Designing a minibinder against translation initiation factor IF-3

The binder covers a broad surface of Acinetobacter baumannii translation initiation factor IF-3: a patch of strands with exposed nonpolar side chains, the helix that follows them, and a further strand and helix where nonpolar residues lie among charged ones.

Target sequence: MKQPDRNQQQGAKSNRPAINDEIRAKEVRLVGADGEQKGIVSLNEALRAAEDADLDLVEIVANAEPPVCKIMDYNKHLFDLKQKQKDAKKKQHQVQVKEIKLRPATDVGDYQVKLRAILKFLEEGNKVKITLRFRGREMAHQQLGLAQLQKIEADVAELGVVEQAPKMEGRQMGMLLGPKKKK

Starting 84-residue minibinder: SLLLIREFNPKGKVTDKVVFVDNRIYLMSQYDKDGKLLKQNQYGDYDQDILDKIEDLEDEEDDEYEEYKKDHPDEPLVIILKAN

Predicted starting complex, target first:
Amino acid sequence: MKQPDRNQQQGAKSNRPAINDEIRAKEVRLVGADGEQKGIVSLNEALRAAEDADLDLVEIVANAEPPVCKIMDYNKHLFDLKQKQKDAKKKQHQVQVKEIKLRPATDVGDYQVKLRAILKFLEEGNKVKITLRFRGREMAHQQLGLAQLQKIEADVAELGVVEQAPKMEGRQMGMLLGPKKKK
Amino acid sequence: SLLLIREFNPKGKVTDKVVFVDNRIYLMSQYDKDGKLLKQNQYGDYDQDILDKIEDLEDEEDDEYEEYKKDHPDEPLVIILKAN
């Protein structure tokens, strides 16, 4: 009988998806390398399809029933990520104004993507123009838009300041952020 | 090419979102039953054009969601959309 111990964290150090023989489901929803849906197949069929393509089987939605798996070159994906990290160390010295666009009801996940970009741009010394576009006659969305810009202002307060307050600019609402001065 | 994969719970809330760009993972997001973000891995740099295309695909999918729901009223639903 295997006992619990404090080293249950051993194994995967990262939040990466399960790949190939790490996948434990009996059946999977298989997506091909080109994005074609192959339907629900056995794990062995999915593994064989990935092996025949000389690619990896990657469990991309583990919580689905059955889990969704995709055929892709996972090692190349990891190599490309490491290469991007090395290239990003090269610096730019010019101050720029970066533009980030939102919609009145931006999904909370997408908000986090955009917030990380805003914080990165401010940390690099850039100004950030935030632009919220409204569709048609969506008057209620103007209040949502203002709330979104106010949330951004609060969320960036440690790294940035509002240089131009939110205001309507035709059919969009704009706000300008600048980096905080260093001490 | 873009590939958008979203899983919805029976109440119509997105619980998982995965985006591929050119057969590489761009973004993976997980949400709780109420839509709160639980976990997110961003693999690609911020790209407004990619995000705009994803939003267009999501708008298209949301417009058709009610038809999907009537066929699967008590089941989680996985919808996969592709743009070239």

All structures and rankings here express how a prediction model sees the interface, and none comes from an experiment. Each trial mutates the current lead, meaning the best design so far. Target residues are always marked as such, and all others belong to the binder.

Trial 1, N41D, ranks about the same as the starting design, which remains the current lead. On strand 4, both asparagine and aspartate only graze target N15, so the added charge probably has little to act on.

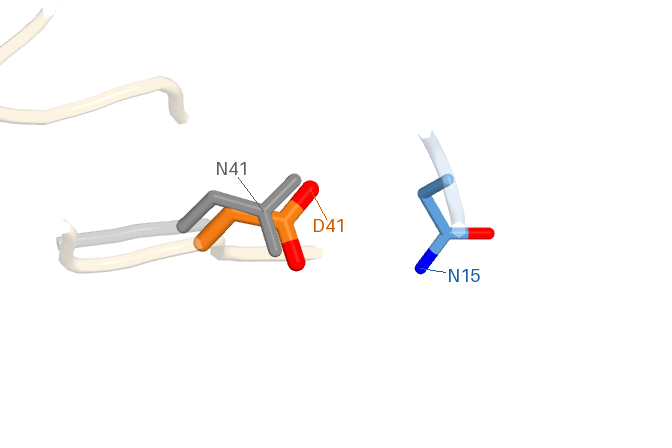
N41D beside target N15, with the old side chain gray, the new one orange and target residues blue. Throughout, dashed lines are the polar contacts of just the one model drawn; the text goes by what most predictions agree on, which may be fewer bonds.

Trial 2 makes I25V/Q42Y and ranks worse. Beforehand, I25 on strand 3 rests against target M72, and Q42 on strand 4 hydrogen-bonds to target R116. The mutant cannot be placed reliably on the target, so its contacts offer no explanation.

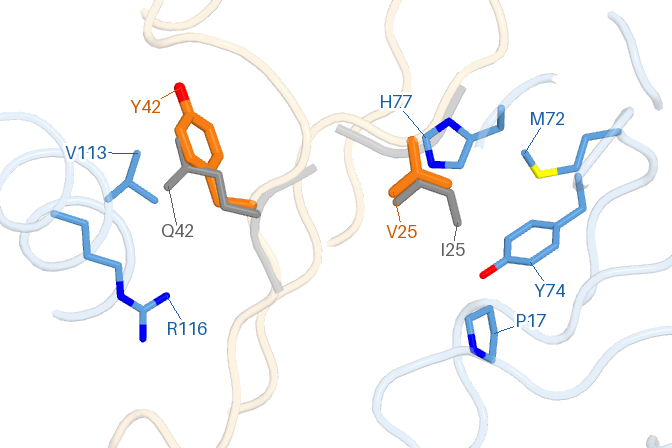
I25V/Q42Y among target P17, M72, Y74, H77, V113 and R116.

In trial 3, R24Y/L51W ranks far better and becomes the current lead. R24 on strand 3 forms a salt bridge with target D80 but sits near the like charge of target K76. Tyrosine removes that repulsion, hydrogen-bonds to target D80 and lies against target H77 and L81. On helix 1, L51 hardly reaches target V113 and K114, whereas the larger tryptophan covers both, along with target D110. Both rings plausibly fill out the interface, though their contributions cannot be separated.

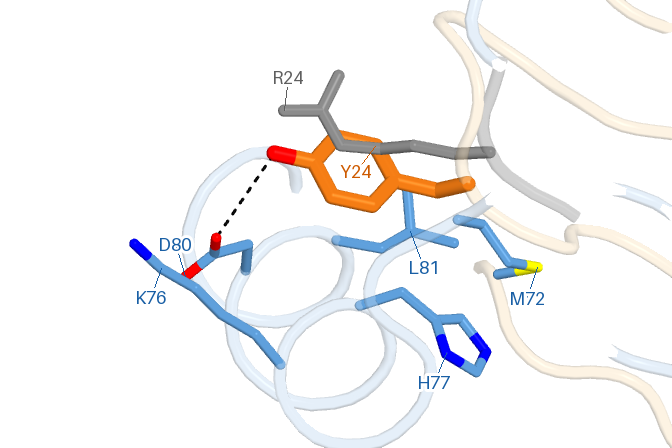
R24Y with target K76, H77, D80 and L81.

L27V/Y31H, trial 4, ranks worse. Both mutations shrink side chains on strand 3. Valine nearly loses leucine's contact with target V113. Histidine bonds to the backbone of target G109, but gives up tyrosine's hydrogen bond to target D107 and its packing along target D107 to G109. The smaller pair probably covers this surface too thinly.

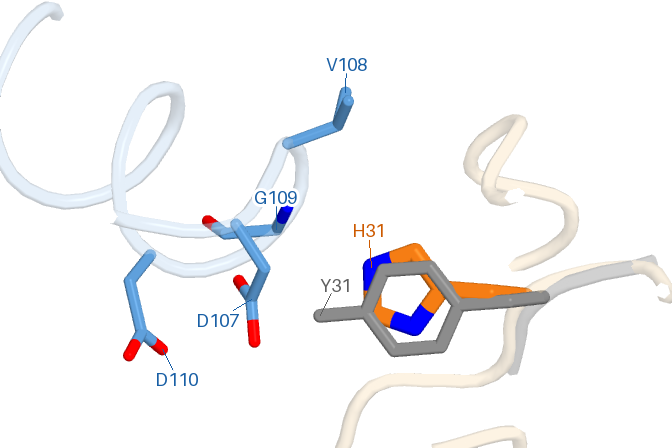
Y31H beside target D107, V108, G109 and D110.

Trial 5 introduces Y46V/Q48Y, and the design ranks far worse. The loop residue Y46 nestles among target I100, V113, K114 and A117, a largely nonpolar patch that valine scarcely reaches. On helix 1, Y48 keeps glutamine's bond to the backbone of target K101 and adds one to target E99. Since position 48 gains contacts, losing the ring at 46 is the likelier cause.

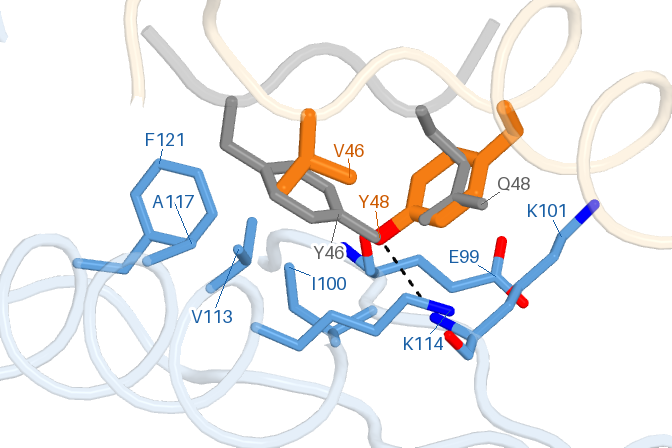
Y46V/Q48Y among target E99, I100, K101, V113, K114 and A117.

Trial 6, Q40P/W51L, also ranks far worse. In the current lead, Q40 on strand 4 hydrogen-bonds to target R116 and the backbone of target G109, while W51 covers the same target helix. No dependable arrangement emerges for the mutant. Proline tends to disrupt strands and leucine offers less surface than tryptophan, so either could contribute.

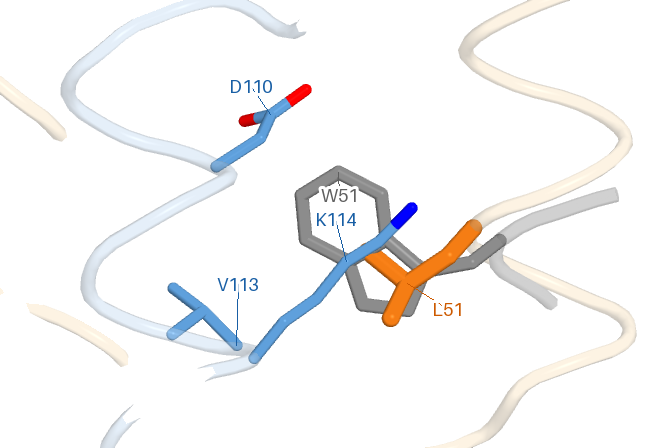
W51L with target D110, V113 and K114.

With F20E/K39N, trial 7 ranks better, and both mutations are carried forward. F20 on strand 2 touches target I60, K70 and M72. Glutamate gives up the first of these but forms a salt bridge with target K70. On strand 4, K39 leans on target N15, whereas asparagine has no steady partner. The new charge pair may help, but so may removing the lysine.

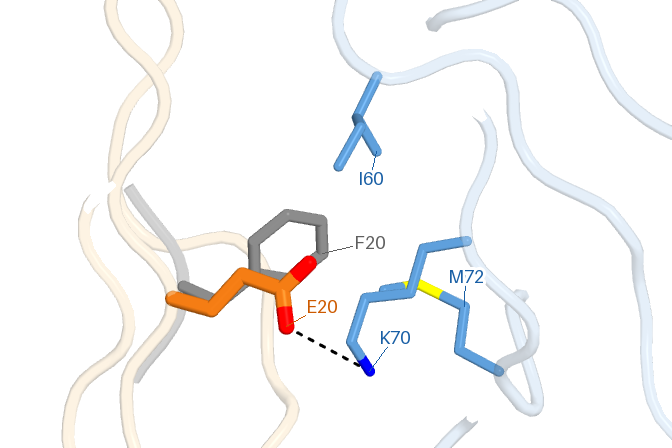
F20E beside target I60, K70 and M72.

Trial 8 tests N39E/Q40R, which ranks far worse. E39 gains a hydrogen bond to target N15. R40 lies against target Q112 and V113, but loses glutamine's hydrogen bonds and brings a positive charge close to target R116. Nearby L27 and Y31 lose packing too, suggesting that arginine unsettles this part of the interface.

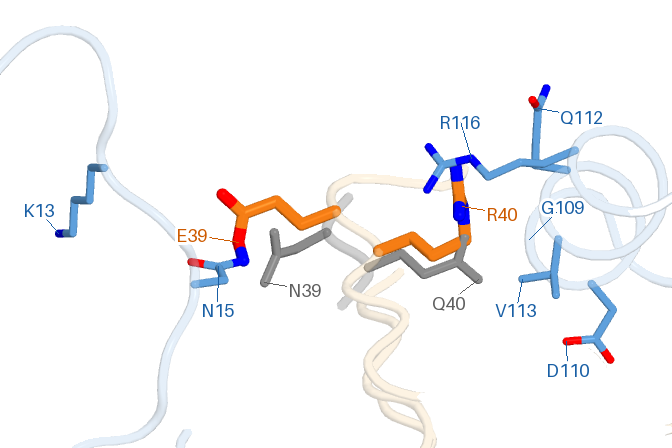
N39E/Q40R with target N15, G109, Q112, V113 and R116.

N39S/W51E ranks worse in trial 9. Serine, replacing an unengaged asparagine, only brushes target G11. E51 trades tryptophan's broad packing for a salt bridge to target K114, while E55 loses its own bridge to that lysine. The likely cost is reduced packing with no net gain in charge pairing.

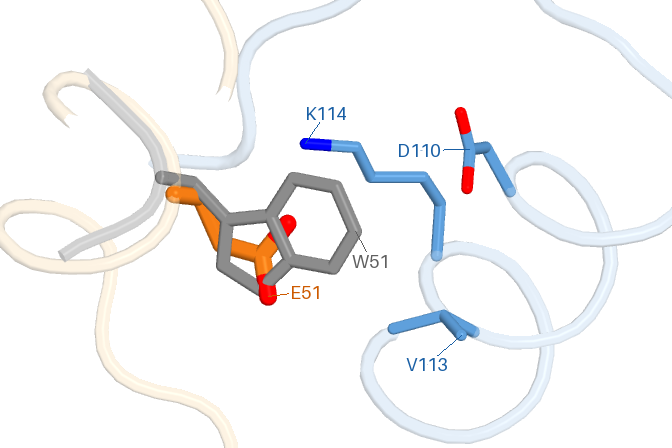
W51E against target D110, V113 and K114.

Trial 10, D16F/Q40M, ranks worse as well. On strand 2, phenylalanine extends aspartate's contact with target V61 to target A64 and V68. Methionine touches target Q112, V113 and R116 but cannot reproduce glutamine's hydrogen bonds. The extra nonpolar contact apparently fails to cover that loss, although either mutation could be responsible.

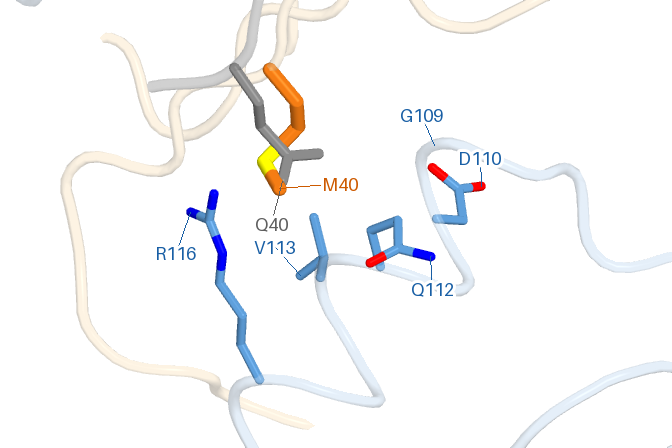
Q40M among target G109, Q112, V113 and R116.

In trial 11, the single mutation G35L ranks far worse. The binder's G35 sits in a loop, just grazing target V108, and the mutant's placement is too uncertain to interpret. Glycine allows backbone angles that leucine disfavors, so the problem may lie in the binder's own fold.

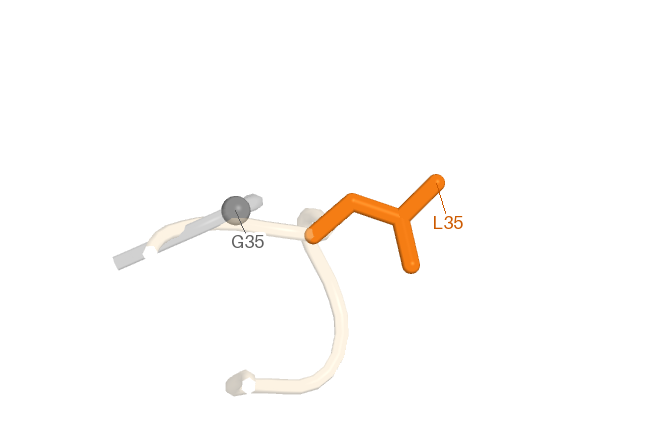
G35L with the old binder laid onto the new pose and no target residue near enough to draw.

Trial 12 makes Q40G alone, and it ranks worse. Glycine's backbone bonds to target R116, but the link to target G109 disappears, and Y24 loses packing on target H77 and D80. This isolates position 40 and suggests that glutamine's reach and polar tip matter, though glycine may also loosen the strand.

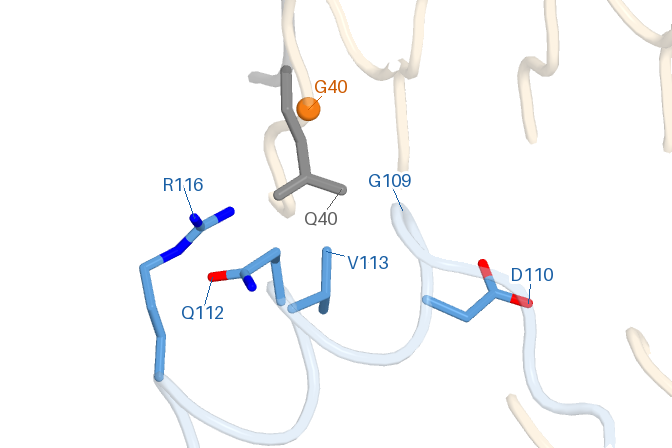
Q40G beside target G109, Q112, V113 and R116.

D16N/N39E leaves the ranking essentially unchanged in trial 13 and is not kept. N16 retains the contact with target V61 and adds a hydrogen bond to target N63, while E39 merely skims target N15. Lost packing at I5 and E7 may offset these small gains.

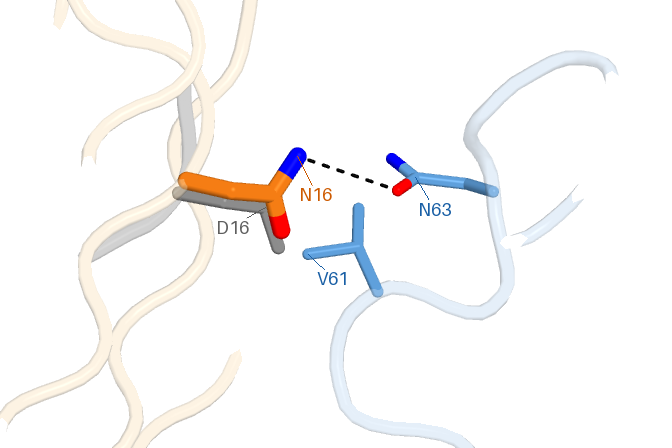
D16N with target V61 and N63.

Trial 14, E20I/M28Q, ranks about level with the current lead, which stays. Isoleucine still touches target K70 but loses the salt bridge and the contact with target M72. On strand 3, glutamine swaps methionine's packing against target P17 and I60 for a bond to the backbone of target I60. Either the changes cancel, or the salt bridge matters less than trial 7 might suggest.

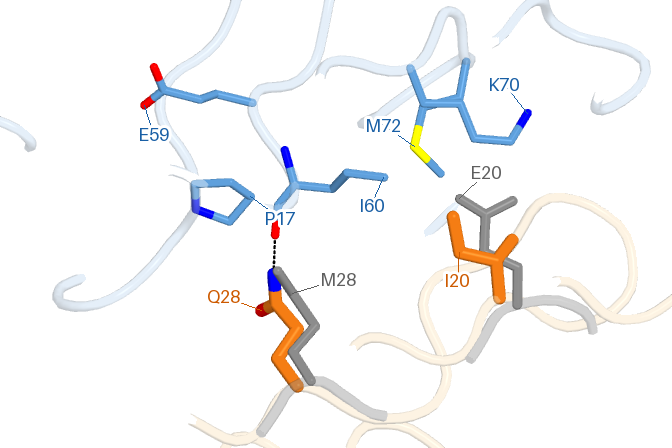
E20I/M28Q among target P17, E59, I60, K70 and M72.

For trial 15 the mutations are N39D/D45P, and the result ranks worse. D39 picks up a hydrogen bond to target N15. In the loop, D45 forms a salt bridge with target K120, whereas proline meets target Q83 instead. Losing the charge or stiffening the loop beside Y46 could explain the drop, though D45P is not tested alone.

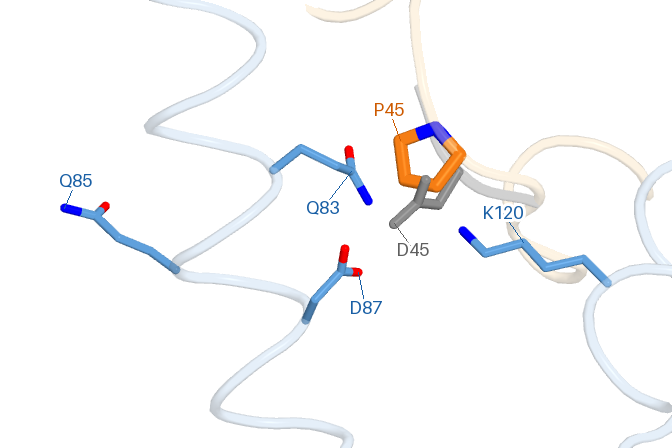
D45P with target Q83, Q85, D87 and K120.

Trial 16, D16R, ranks much the same and is set aside. Arginine rests on target V61 just as aspartate does. Tolerance of a full charge reversal suggests that charge matters little at this position.

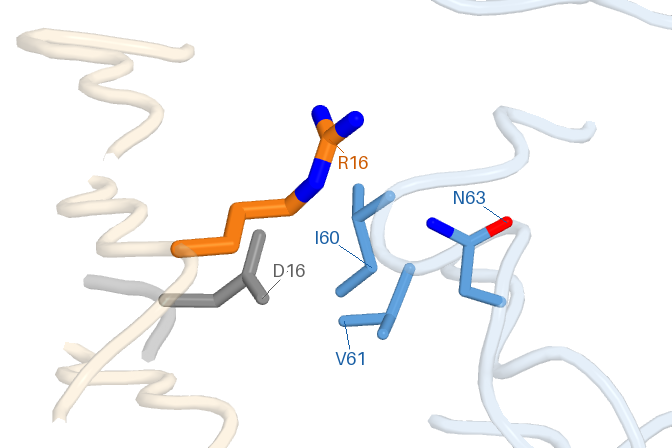
D16R beside target I60, V61 and N63.

N41E/D45E, in trial 17, makes no appreciable difference to the ranking, so the current lead stands. E41 touches target N15, whose backbone is hydrogen-bonded by N41 in the current lead. E45 preserves the salt bridge to target K120 and adds a bond from its backbone to target Q85. Either acid seems to serve at 45.

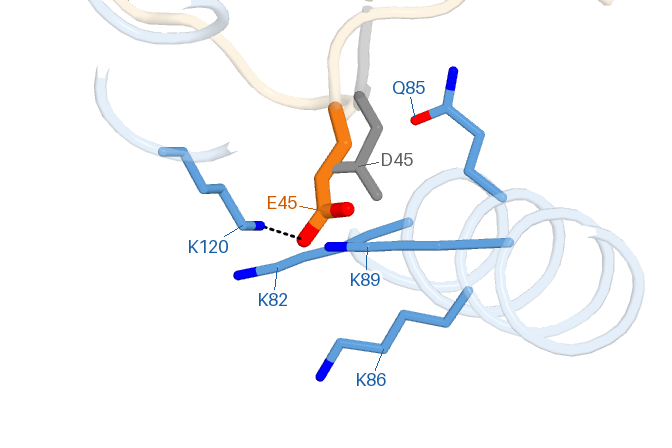
D45E among target K82, Q85, K86, K89 and K120.

In trial 18, I25Y ranks slightly better and becomes the current lead. Both residues bond through their backbone to target H77. Isoleucine touches target M72, while tyrosine lies against target P17 and I60 and hydrogen-bonds to the backbone of target E59. A ring with a polar tip appears to suit this spot, with lost packing at L3, Y24 and M28 perhaps limiting the gain.

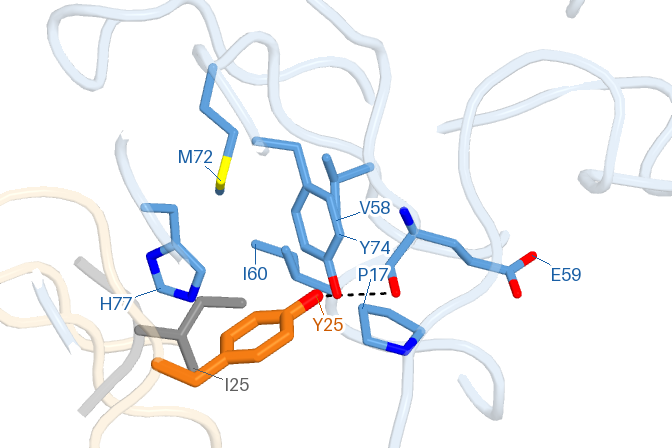
I25Y with target P17, E59, I60, M72 and H77.

The best design overall carries F20E/R24Y/I25Y/K39N/L51W. It ranks far better than the start, and its interface is predicted with confidence.

Final sequence: SLLLIREFNPKGKVTDKVVEVDNYYYLMSQYDKDGKLLNQNQYGDYDQDIWDKIEDLEDEEDDEYEEYKKDHPDEPLVIILKAN

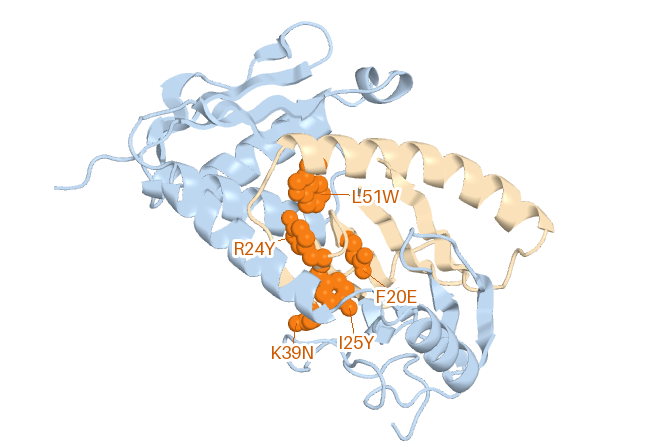
The final complex, with the target pale blue, the binder pale orange and side chains that differ from the start as orange spheres.

The predictions favor a binder that covers the helix around target V113 with large side chains and well-placed hydrogen bonds. That means aromatic rings at Y31, Y46 and W51, leucine at 27, and glutamine at 40 linking target G109 and R116. Elsewhere they favor Y24 against target H77 and L81, Y25 against target P17 and I60, and an acid at 45 facing target K120. Many of these preferences come from paired mutations and remain inferences. E20 pairs with target K70 but may be replaceable, and positions 16 and 41 look tolerant.

The predictions disfavor shrinking the main packing residues, replacing Q40, placing a positive charge beside target R116, introducing proline at 40 or 45, and putting a bulky residue in place of the binder's loop glycine at 35.